A tryptophan sits on a strand of the target, a DUF3426 domain-containing protein from Meiothermus, offering its broad ring amid arginines, glutamines and loops rich in valine and proline. Facing it is a helical minibinder of 91 residues.

The target's sequence: MRLGALILGIFFWLGLGQAQGVVYKLRVTEWSCTPSAGVMIARGTVVNQSGQTLHNVRVNLRVVDKVVTTVNGVPNRRVYGTNSAPIAERSLANGASSRFEVRVRPAQLQGTQCQLWFRSPDIVQIPTRVPGQ

The starting binder's sequence: MSKKEAKKLALYYLKKIEELLEFVESQKGLSEEEKDEIRSIMSYYLDEFAEYSNLALSPKNDGGFTEKEFDEAQKKQVKLMKKYKKALKKN

Co-folded model of the target and the binder:
């Protein structure tokens, strides 16, 4: 009984939630990227887990080849269009979520995929976990 | 793509950003058309750097960016972009 209580106490206090889980300052909980009349529309929800309020966060969308090619020994994806938009919440408190939507009319829809990244207005990227990326 | 490969690509595109800055700093009297082309190329490099640095970031010891390495790369990118914006204005 004393040994079991010690093991449980150590496990609960040492092992839970303290490790590497805050490396990503933002986390996209769900998103989709869907063509409509020649426009790719990325929509989703992003959560701030940075420990601070974030201001004027922007989402960047690019539409790229699904297939990576190699040019002079460097992996390359052709880019068919890019755009950015502010997320819905201008001021995003820690633990809060925001919707985002960004659209681009790419030069091509076939054989492409969407990629997201998030940034400040001064084009400093914000580490973000994006499902399926 | 492994975290190690993503890190290599992120650092490659950070270098490309630096090289494009050096090119702009070496020029005098760029046309608006030339500036537009340079902005397009820089936008591409920034997108690649952002994509691969985000992919490379890892809470595990798997060859990717640690948080410290990510922050260092990001600080360098910010410094380069400040210089780039100034250099374009000068031209």

Every structure and outcome here comes from prediction, not from measurement. Each trial mutates the incumbent, the best binder so far, and residues are the binder's unless marked as the target's.

Does the S53->L, Q74->T variant hold the target more tightly? Seemingly not; its predicted grip loosens greatly. In the incumbent, S53 on helix 2 hydrogen-bonds to target Q125, and Q74 on helix 3 to that residue's backbone. The variant cannot be placed reliably, perhaps because leucine lacks a hydroxyl and threonine lacks glutamine's reach.

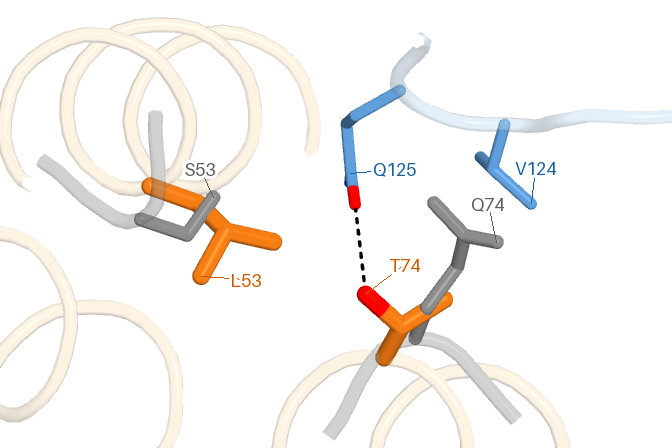
S53->L and Q74->T beside target V124 and Q125, with old side chains gray, new ones orange and target residues blue. Only one of the repeated predictions is pictured each time, with dashes for its possible hydrogen bonds; some don't hold up in repeat predictions, and the text doesn't count them.

True or false: N54->W is predicted to bind less tightly than the incumbent? True, far less. N54 on helix 2 rests against target T128 and hydrogen-bonds to its backbone. A bulky indole probably cannot stand in for that small amide, and no convincing complex emerges.

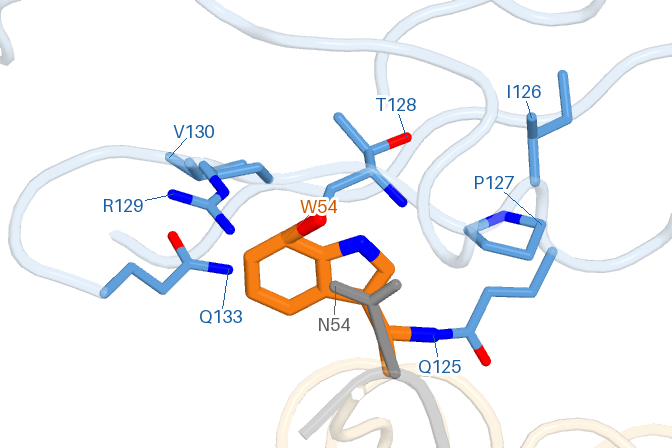
N54->W beside target Q125 through V130 and Q133.

How is predicted binding affected by A50->G with F70->L? Very negatively. A50 nestles against target W117 and Q125, while F70 covers target Q125 and P127. The variant's placement is uncertain. Both mutations remove nonpolar surface, and glycine may also loosen helix 2.

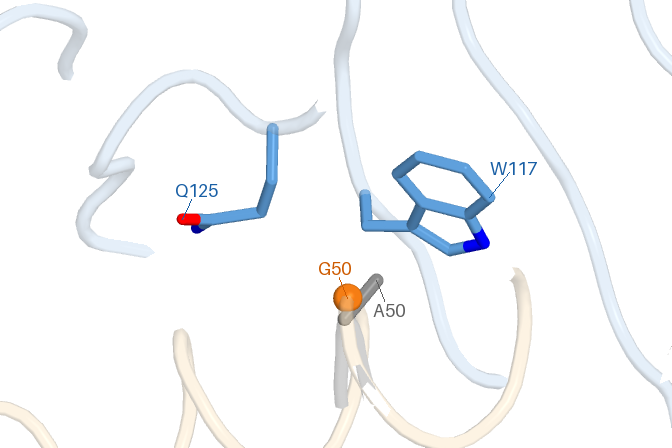
A50->G beside target W117 and Q125.

Does F70->Y with Q74->R tighten the hold? Seemingly not; the modelled grip is much weaker. These helix 3 residues meet target Q125, with F70 also touching target P127. No dependable arrangement remains, and either the added hydroxyl or the long, charged arginine could be responsible.

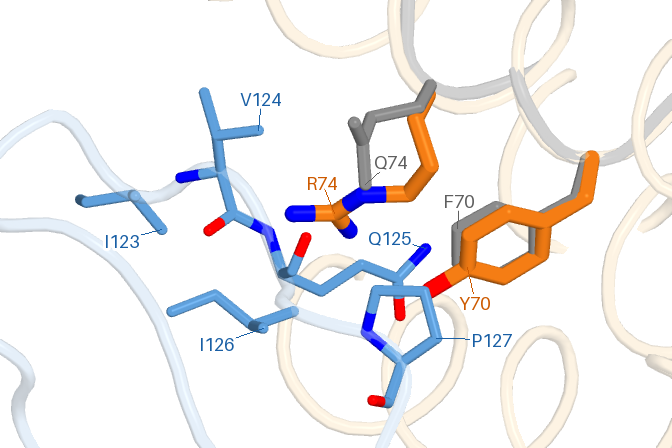
F70->Y and Q74->R, laid onto the incumbent's pose, beside target I123 through P127.

True or false: L9->M with L57->F weakens predicted binding? True, severely. L9 on helix 1 touches target P75. L57, in a loop, fits among target V23, Y24 and P127, its backbone hydrogen-bonding to that tyrosine. The variant has no clear docking position, possibly because a rigid ring fits this niche poorly.

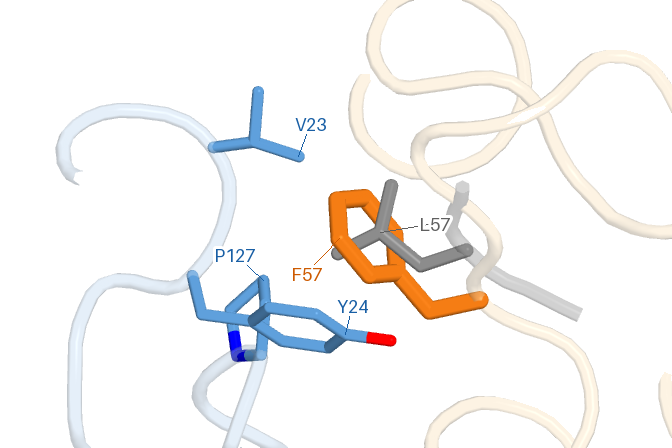
L57->F among target V23, Y24 and P127.

How does E48->Y affect computed binding? Negatively. E48 on helix 2 forms a salt bridge with target R62. Tyrosine removes the charge and adds bulk, but without a trustworthy model of the complex, it is unclear which matters.

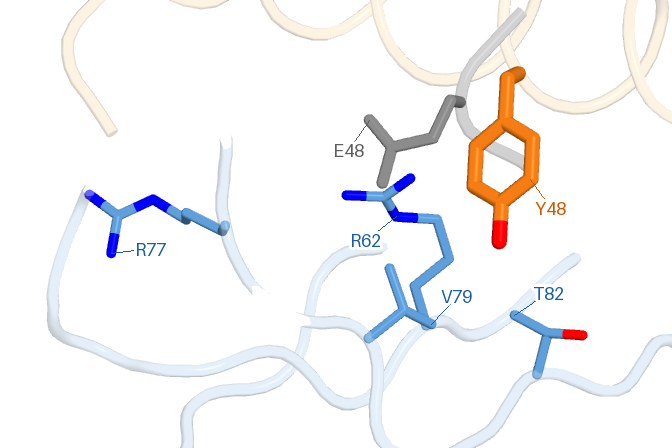
E48->Y beside target R62, R77, V79 and T82.

Does E48->Y paired with D47->V grip more tightly than the incumbent? Seemingly not; the predicted hold loosens. D47 and E48 both meet target R62, and the variant again finds no settled position. Swapping the neighboring acid for valine offers no evident rescue.

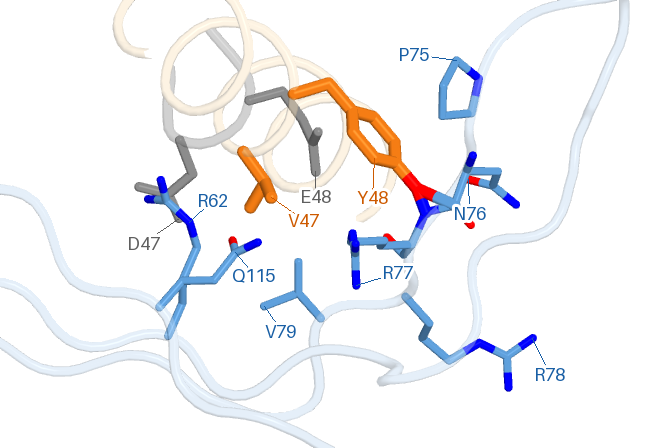
D47->V and E48->Y near target R62, P75 through V79, and Q115.

True or false: L57->P with D71->E lowers expected affinity? True, sharply, and the binding geometry becomes uncertain. D71 on helix 3 has no lasting target contact, so suspicion falls on proline, which constrains the backbone, lacks an amide hydrogen and has less reach toward target V23, Y24 and P127.

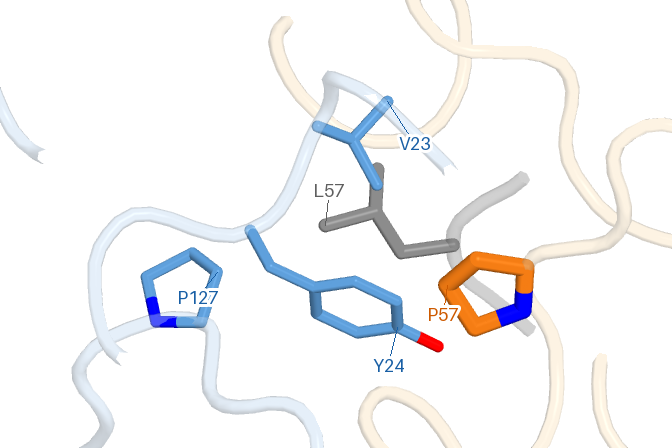
L57->P among target V23, Y24 and P127.

How is predicted binding affected by L9->A with E48->S? Very positively, and this variant becomes the incumbent. A9 touches target V74 as well as P75, and S48 replaces the salt bridge to target R62 with a hydrogen bond. Elsewhere, D47 gains contact with target W117 and a salt bridge to target R119, while Y52 meets target P75. Smaller side chains may let the helices settle closer, though neither mutation can be credited alone.

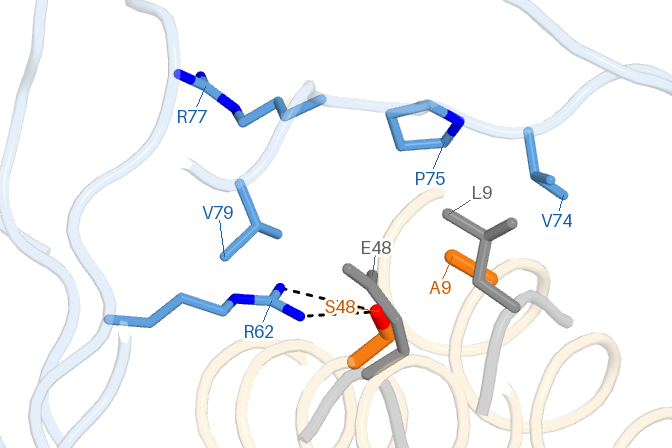
L9->A and E48->S near target R62, V74 and P75.

Does Y52->W with V78->S hold on more tightly? Seemingly not; the computed grip slackens. W52 still touches target P75, but S78 gives up valine's faint contact with target I123 and V124. D47 loses target W117 and R119, hinting that helix 2 shifts.

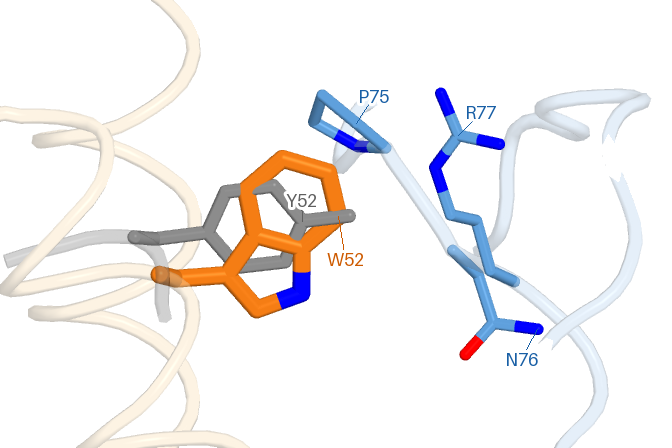
Y52->W beside target P75, N76 and R77.

True or false: S48->Y with E51->H is modelled to bind less tightly? True, by a wide margin. Y48 lies against target R62, N76 and V79 without serine's hydrogen bond. H51 keeps glutamate's contact with target Q115, hydrogen-bonds to it and touches target R62. However, A9 leaves target P75 and Y44 loses its bond to target N76, so the added bulk may disturb the wider fit.

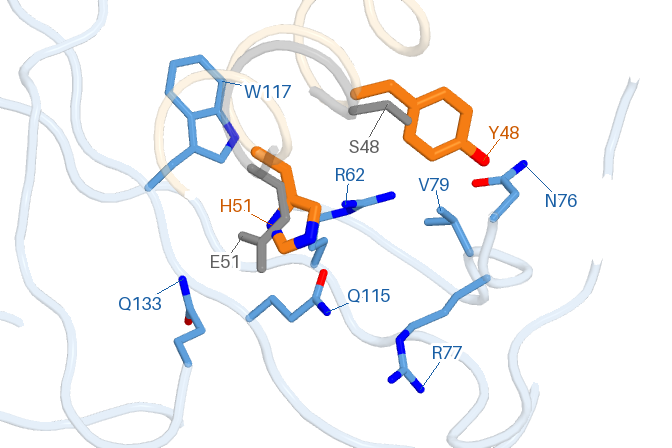
S48->Y and E51->H near target R62, N76, V79 and Q115.

What do S53->Y and Q77->V do to predicted binding? They weaken it greatly. Hydrogen bonds to target Q125 and the backbone of target I123 give way to simple packing against target Q125 and V124. L57 also loses its bond to target Y24. Packing seems a poor substitute for polar pairing here.

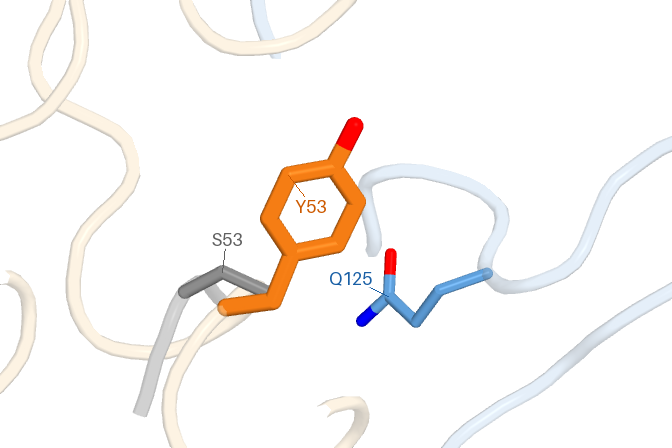
S53->Y beside target Q125.

Does the Y52->V, M81->Y variant hold the target more tightly? Seemingly yes, by prediction, and it becomes the incumbent. V52 lets go of target P75, while Y81 on helix 3 rests against target I123, which methionine only grazes. E51 also gains a salt bridge to target R62. A ring covering the nonpolar isoleucine plausibly helps, but so might the smaller residue at 52.

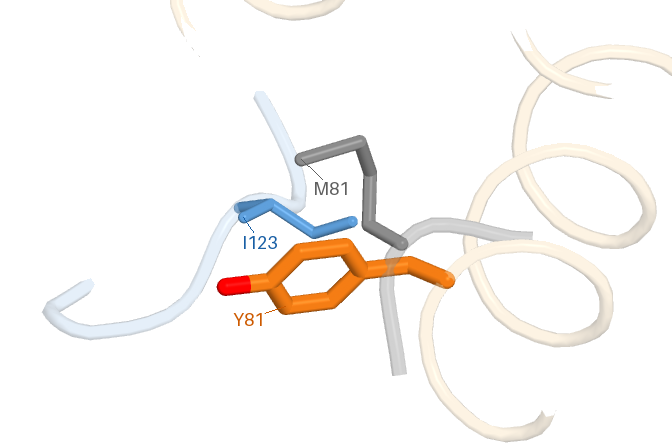
M81->Y beside target I123.

True or false: I41->T with S48->N reduces expected affinity? True. Position 41 makes no persistent target contact either way, and N48 still hydrogen-bonds to target R62. That arginine, however, loses its links to E51 and the Y44 backbone, perhaps because the longer asparagine repositions it.

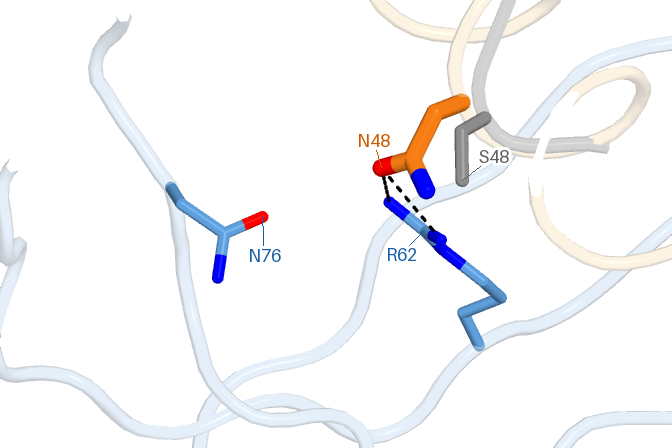
S48->N beside target R62 and N76.

How is modelled binding affected by K8->S with L55->M? Negatively. K8 on helix 1 hydrogen-bonds to the backbone of target G73, and L55 on helix 2 leans on target Q133. Neither replacement keeps a steady contact; serine may be too short and methionine too flexible.

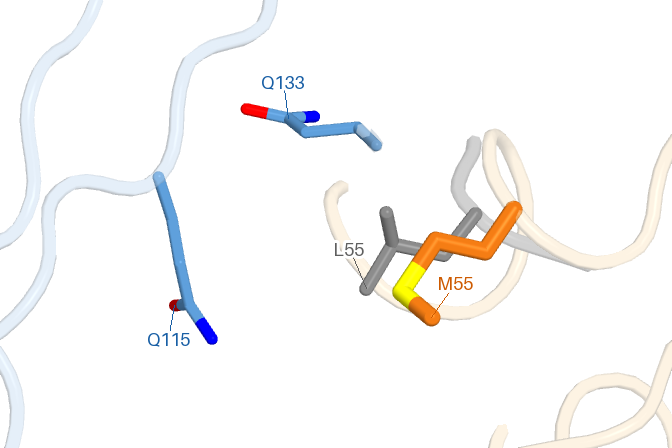
L55->M beside target Q115 and Q133.

Does L55->Y with Q77->W strengthen the grip? Seemingly not; it is predicted to loosen. The rings touch the same partners as before, target Q133 and I123 respectively. Hydrogen bonds elsewhere are both lost and gained, so the contacts give no clear explanation.

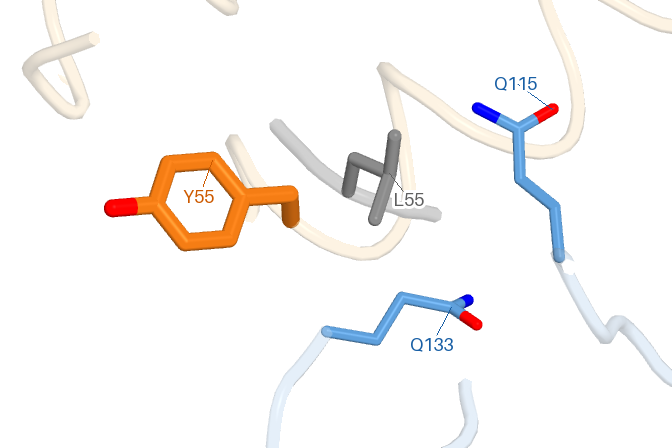
L55->Y beside target Q115 and Q133.

True or false: E51->Y binds less tightly than the incumbent? False; it is predicted to bind more tightly, and is kept. Y51 on helix 2 gives up the salt bridge to target R62, retains contact with target Q115 and W117, and reaches target Q133. Among shifts elsewhere, Y44 regains target N76 and V79. This lone mutation earns the credit, probably because its broad ring covers the surface better.

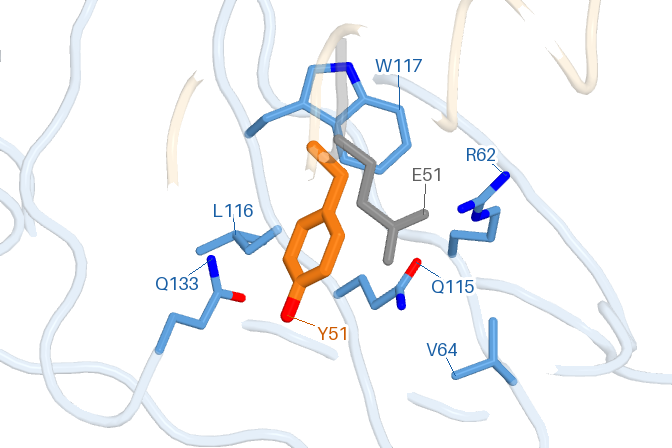
E51->Y near target R62, Q115, W117 and Q133.

The best design overall carries L9->A, E48->S, E51->Y, Y52->V and M81->Y. It is predicted to bind far better than the start, with a confidently modelled interface.

Its sequence: MSKKEAKKAALYYLKKIEELLEFVESQKGLSEEEKDEIRSIMSYYLDSFAYVSNLALSPKNDGGFTEKEFDEAQKKQVKLYKKYKKALKKN

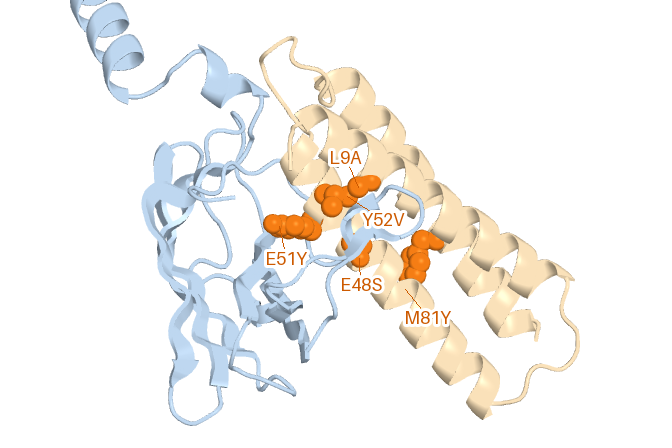
The final complex, with the target pale blue, the binder pale orange and side chains that differ from the start as orange spheres.

What, then, does this target want? The predictions favor a helix 2 that surrounds target W117 with D47, a compact A50 and a tyrosine at 51, and offers target R62 a small, polar serine at 48. They favor keeping S53, N54 and Q74 as hydrogen-bond partners for target Q125 and T128, with nonpolar L57 and F70 against target P127. Alanine at 9, valine at 52 and tyrosine at 81 also belong to the preferred set, though the evidence for these, as for most positions, comes from paired mutations.

The predictions disfavor bulky residues at 48, 53 and 54, and variants that replace L57, F70 or Q74. They do not demand a salt bridge to target R62: a close fit appears to matter more there than opposite charges.